# Reshaping a minibinder against a phage protein

Our target was a phage protein: MSAPGRFGRLIQRLHERGQQRLSDAVGEFRGIGRPPIKGVPLQVDRNLTYEGPDGVFITDKVGISWLAKDVPTASRGDLFVIGSSRYLVEKLIANDGWLLTAATIEEEA

We began with this binder: SLEDRLEAQFEQALQQFVREAEGLLAEQRAGVPRAVVRQLIRRAFARTSQQMRQLARDYEREARQL

Predicted starting complex, target first:
């Protein structure tokens, strides 16, 4: 196995252990036109900020982070469900190939 | 082998992160605010990730010399 392949698997393990310690909940991903994916560990960040082309933005949106291996991507309009809470994906704001983060709008049940 | 050494160093770095994160979670149970604990775990994760990236760069340099 080449070093990039071994590196990728070892980095995946780091992200898995990080998510295990940092996840706040286990939820369901509902992608438009796709079967739901259950049992997804999610980090939930209610103090979301992100850097855009015009600087750092502080928002009232909720950041949801998850492992790419569990849900490879998410698009505007997709949904994360945690219990009775629903988080509507507005956009991906980070994707390093291992961990994805979306800005979401929390919707009331 | 060189690859086996890289894997062992990655495993050591990963185990160090897990120990540090578990210690920080124990601090949370002892009353340290959750937000502080999470920030410290995120910093520990970032340090470990950079350490692993540096190990990969060192491996690539050594492998090129073989």

Every structure and effect here came from a computer's prediction of the interface, and none was measured.

## 1. F45M and Y59V

Our first variant, F45M with Y59V, left predicted binding about the same. On the binder's second helix, methionine kept phenylalanine's contacts with target H15 and G18 but lost L14, while valine let go of target A3. Apparently neither ring was essential, and the starting design remained the current lead.

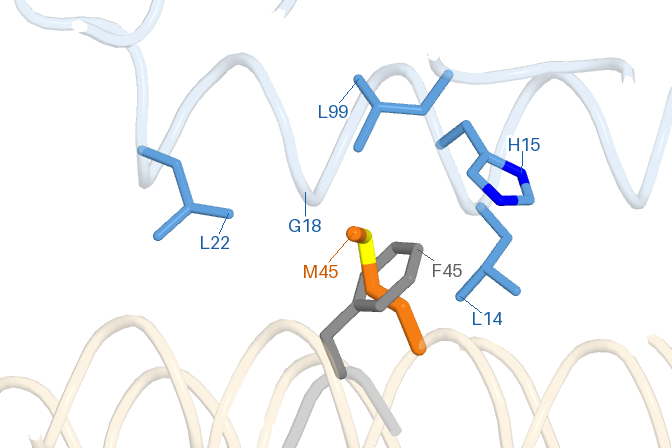
F45M, with the old side chain gray, the new one orange, and target L14, H15, G18, L22 and L99 blue. Each close-up shows one of several predicted models, with close polar atoms joined by dashes; the discussion ignores those that don't recur across predictions.

## 2. E3I and I41F

Together, E3I and I41F were predicted to destabilize the complex severely. Binder E3, on the first helix, had formed a salt bridge with target R6, and I41, on the second, had rested against target L22. Lost charge or added bulk could have been responsible, but the variant could not be placed reliably on the target.

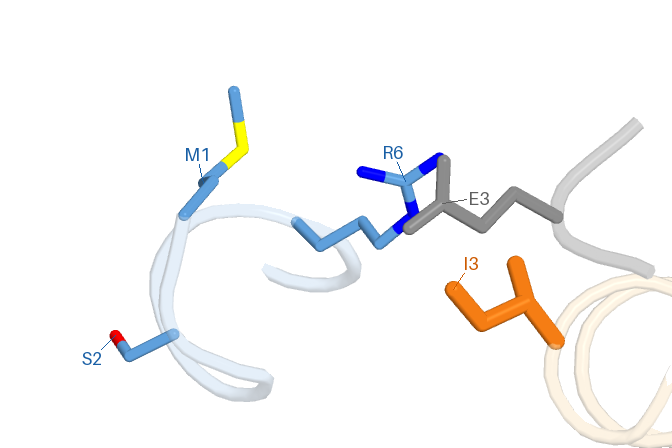
E3I beside target M1, S2 and R6.

## 3. E22D

Next came E22D, which was predicted to improve binding greatly and became the current lead. At this first-helix position, both acids formed a salt bridge with target R21. So what changed? Aspartate, one methylene shorter, may have held its charge in a better place, though the contacts alone did not explain the gain.

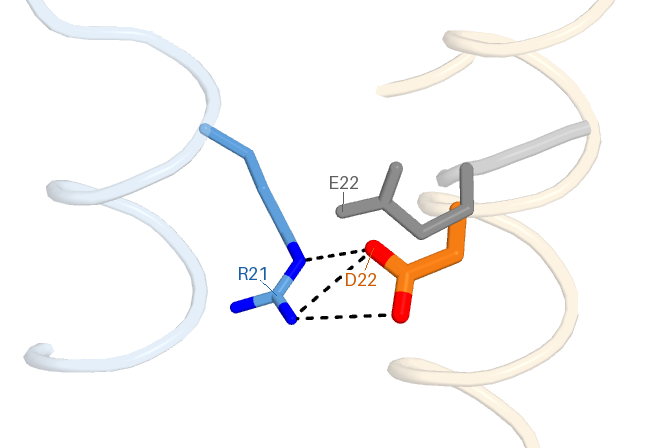
E22D with target R21.

## 4. E11I

E11I made little difference to predicted stability. The binder's first helix gave up a salt bridge to target R13, and isoleucine merely grazed target L10. That bridge seemed dispensable, but without a gain, the mutation was not kept.

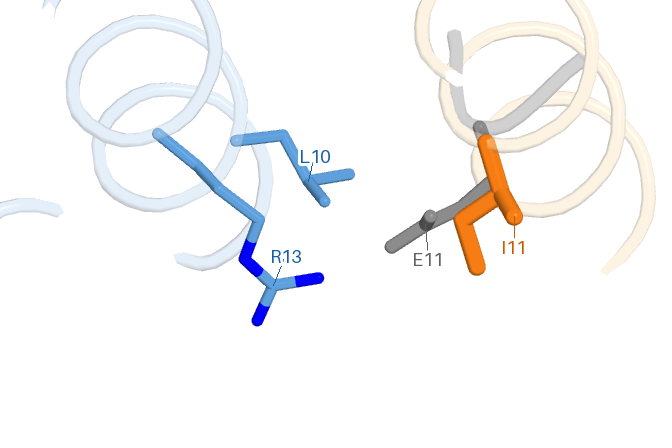
E11I near target L10 and R13.

## 5. S49T

With S49T, predicted binding held steady, and the current lead stood. Serine and threonine both just brushed target L14 from the second helix, so the extra methyl group apparently found little to do.

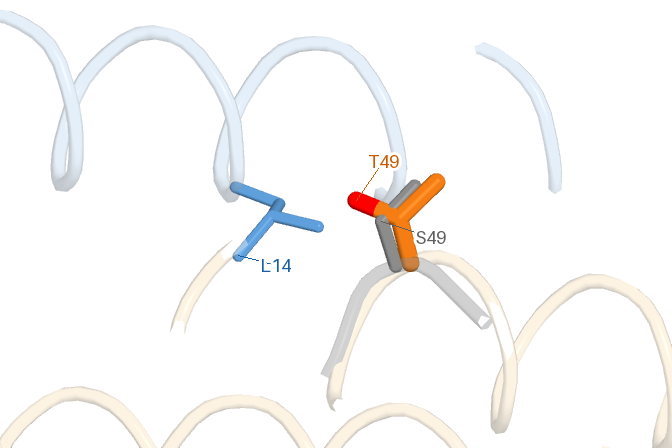
S49T alongside target L14.

## 6. F17W and D22N

Combining F17W and D22N was predicted to impair binding sharply. On the first helix, F17 had covered target L14, R17 and G18; tryptophan shifted to G18, R21 and L22. Neutral N22 lost the salt bridge to target R21, and binder L25 lost hold of that arginine too. Either mutation could have unsettled this patch.

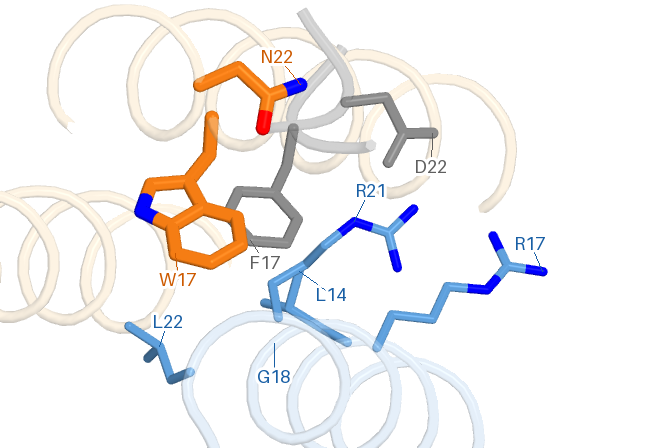
F17W and D22N among target L14, R17, G18, R21 and L22.

## 7. V18D and L25E

V18D with L25E was predicted neither to stabilize nor to destabilize the complex appreciably. On the first helix, nonpolar contacts gave way to salt bridges, from D18 to target R17 and R21, and from E25 to target R21. Remember that arginine offers both a hydrocarbon stem and a charged tip, so we may have seen an even trade.

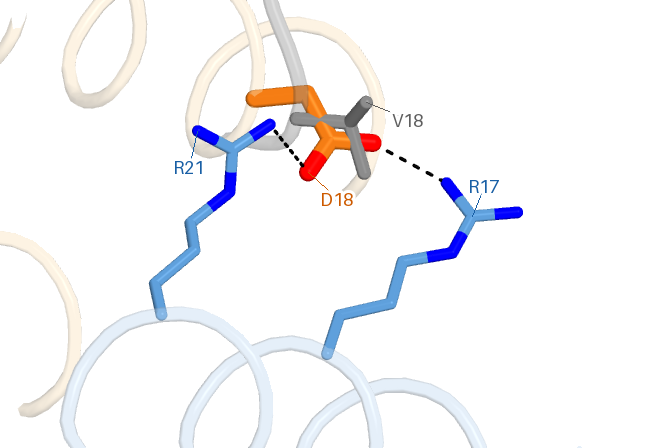
V18D with target R17 and R21.

## 8. V36E and F45V

Predicted binding hardly moved with V36E and F45V. On the second helix, position 36 made no lasting target contact either way. The small V45 only skimmed target L14, H15 and G18, where phenylalanine had packed. A new hydrogen bond from binder S49 to target H15 perhaps compensated.

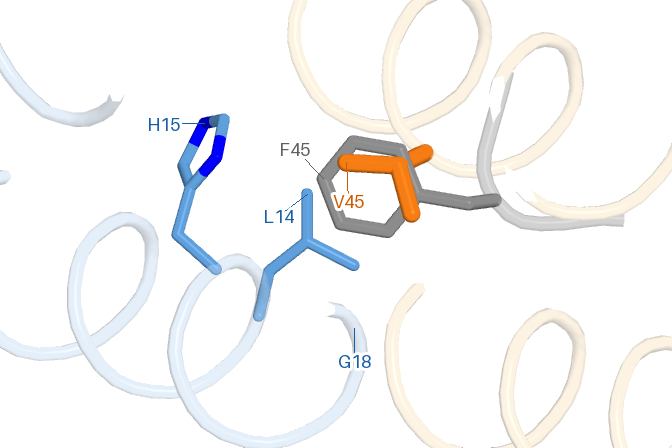
F45V facing target L14, H15 and G18.

## 9. L6Y

L6Y was predicted to stabilize the complex, and it joined E22D in the current lead. Early in the first helix, leucine and tyrosine each lay against target F7. Tyrosine may have fitted that ring better, although the unchanged partner left the reason open.

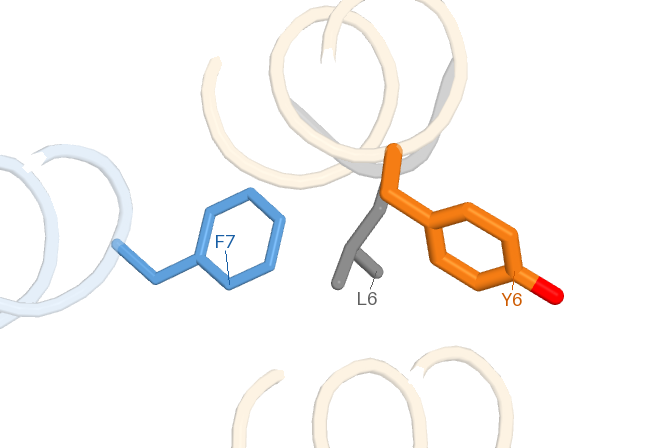
L6Y next to target F7.

## 10. F17Q and E60A

The pair F17Q and E60A brought no real change in predicted binding. Binder Q17 held on to target L14 but released R17 and G18, while A60, late in the second helix, lost a faint touch on target M1. Position 17 apparently could manage without a ring.

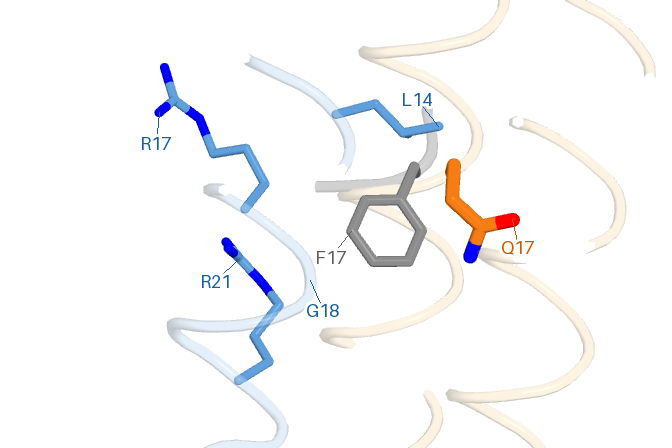
F17Q amid target L14, R17, G18 and R21.

## 11. E7A and F45L

E7A plus F45L was predicted to improve binding, and both entered the current lead. On the first helix, alanine gave up a salt bridge to target R6 and contact with L10, packing against R6 instead. Binder L45 still covered target L14, H15 and G18, while binder R42 and S49 gained hydrogen bonds to target Q43 and H15, respectively. Leucine perhaps let its neighbors settle closer, but we could not credit either mutation alone.

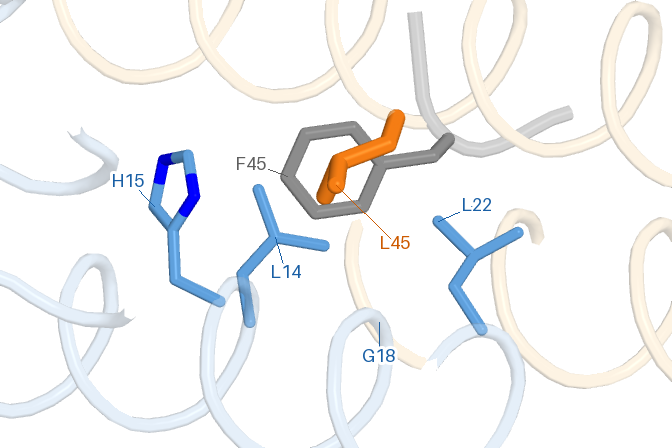
F45L with target L14, H15, G18 and L22.

## 12. R53Q

R53Q was essentially neutral for predicted stability. From the second helix, arginine had made a salt bridge with target D96; glutamine only brushed target I11, D96 and W98. Here was another charge pair that seemed to contribute little.

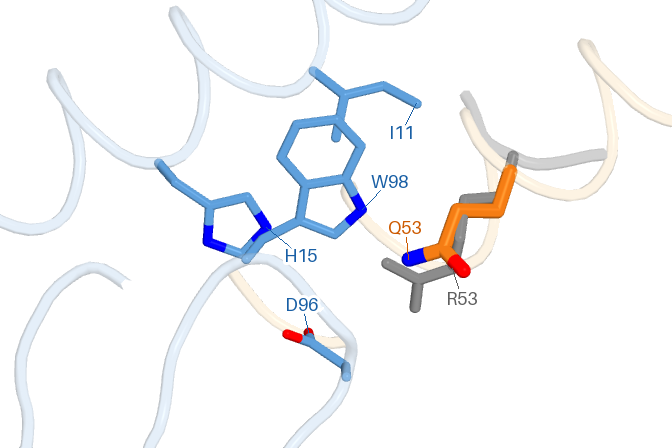
R53Q near target I11, H15, D96 and W98.

## 13. E11Q

Back on the first helix, E11Q left predicted binding level with the current lead. Glutamine preserved packing against target L10 but dropped the salt bridge to R13. As with isoleucine earlier, the charge appeared optional.

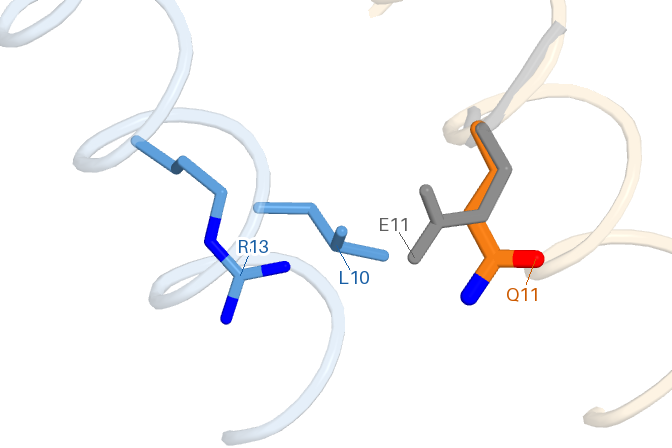
E11Q beside target L10 and R13.

## 14. F17L

F17L had no appreciable effect on predicted stability and was not carried forward. Like glutamine, leucine reached target L14 but neither R17 nor G18, again suggesting that a smaller side chain sufficed.

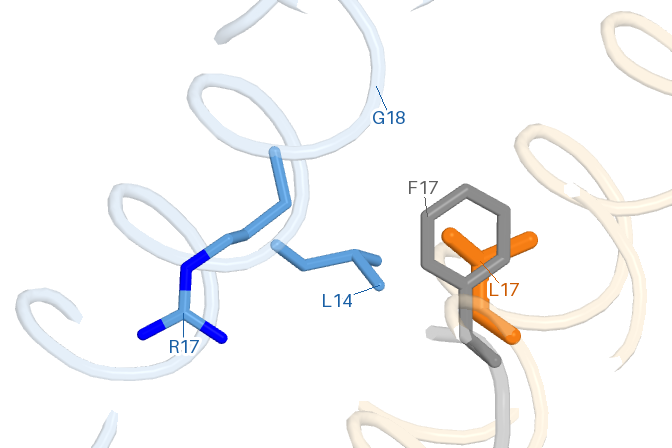
F17L facing target L14, R17 and G18.

## 15. Y6T and R38K

Y6T and R38K together were predicted to stabilize the complex, and this variant became the current lead. Binder T6 still met target F7, so that contact needed no aromatic partner. On the second helix, K38 kept arginine's packing on target L22 and salt bridge to D24, added a bridge to D45, and moved its hydrogen bond from the backbone of L22 to that of V44. Lysine plausibly suited this acidic patch, though its effect was never isolated.

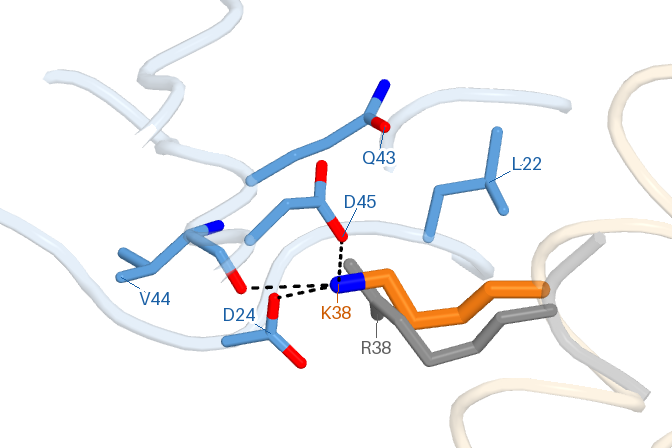
R38K among target L22, D24, Q43, V44 and D45.

## 16. D4E and D22T

D4E with D22T was predicted to impair binding. Near the start of the first helix, E4 retained the salt bridge to target R6, although binder E3 and A7 stopped packing there. Binder T22 lost target R21 altogether. That missing charge was the likelier cause, echoing D22N, but both times another mutation came along.

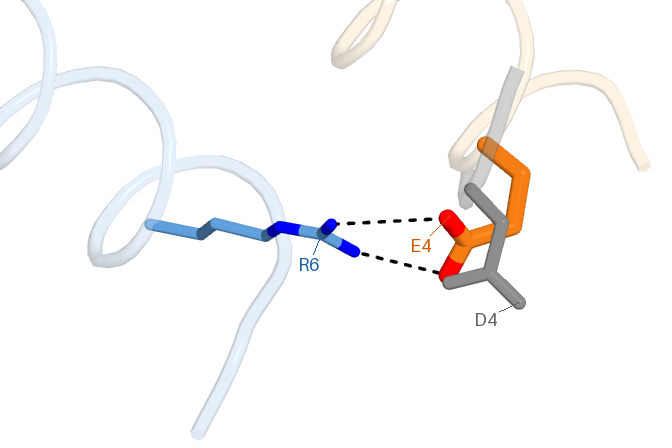
D4E with target R6.

## 17. F10W and F17L

F10W combined with F17L was predicted to destabilize the complex greatly. On the first helix, F10 had nestled against target F7, L10 and I11; tryptophan left I11 for R6, and binder D4 lost its salt bridge to that arginine. Binder L17 again reached only target L14. Since F17L alone had been tolerated in an earlier lead, suspicion fell on the bulky tryptophan, or on the combination.

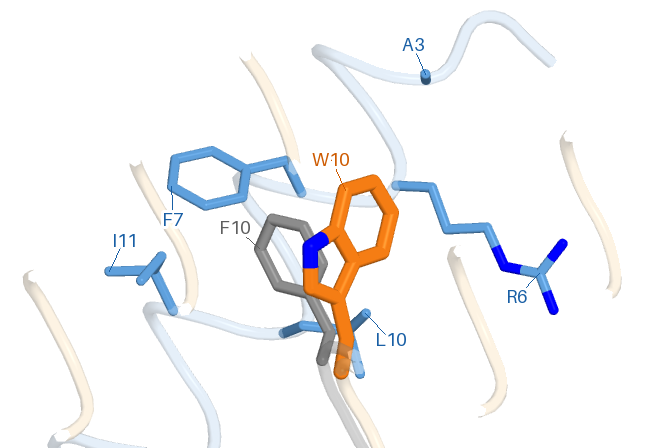
F10W amid target A3, R6, F7, L10 and I11.

## What the predictions favored

So where did we end up? Variant 15 was the best overall, predicted to bind far better than the starting design. Relative to that start, it carried L6T, E7A, E22D, R38K and F45L.

Its sequence was: SLEDRTAAQFEQALQQFVREADGLLAEQRAGVPRAVVKQLIRRALARTSQQMRQLARDYEREARQL

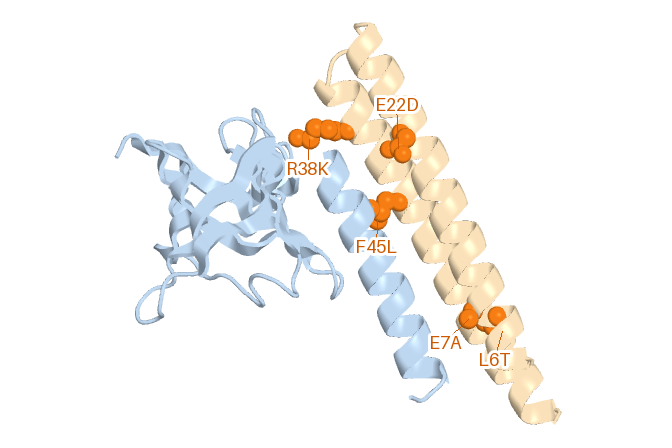
The whole final complex, with the target pale blue, the binder pale orange, and side chains that differ from the start as orange spheres.

What did this target want from a binder? First, the predictions favored well-placed charge. Aspartate at binder position 22, facing target R21, gave the clearest single gain. The best design also set acidic E3 and D4 against target R6, and basic R34, K38 and R42 against the patch formed by target D24 and D45.

Second, they favored moderately sized, mostly nonpolar side chains along the target's helical face. Binder F10 covered target F7, L10 and I11, while binder L14, F17, L45, T48 and M52 gathered around target L14. Binder positions 17 and 45 tolerated smaller residues, and tyrosine and threonine at position 6 each appeared in improved variants.

Finally, the predictions argued against neutralizing binder position 22, placing tryptophan at 10 or 17, or combining E3I with I41F, though each warning came from paired mutations. Nor did they reward salt bridges for their own sake: adding them at binder positions 18 and 25, or removing them at 11 or 53, barely changed predicted binding.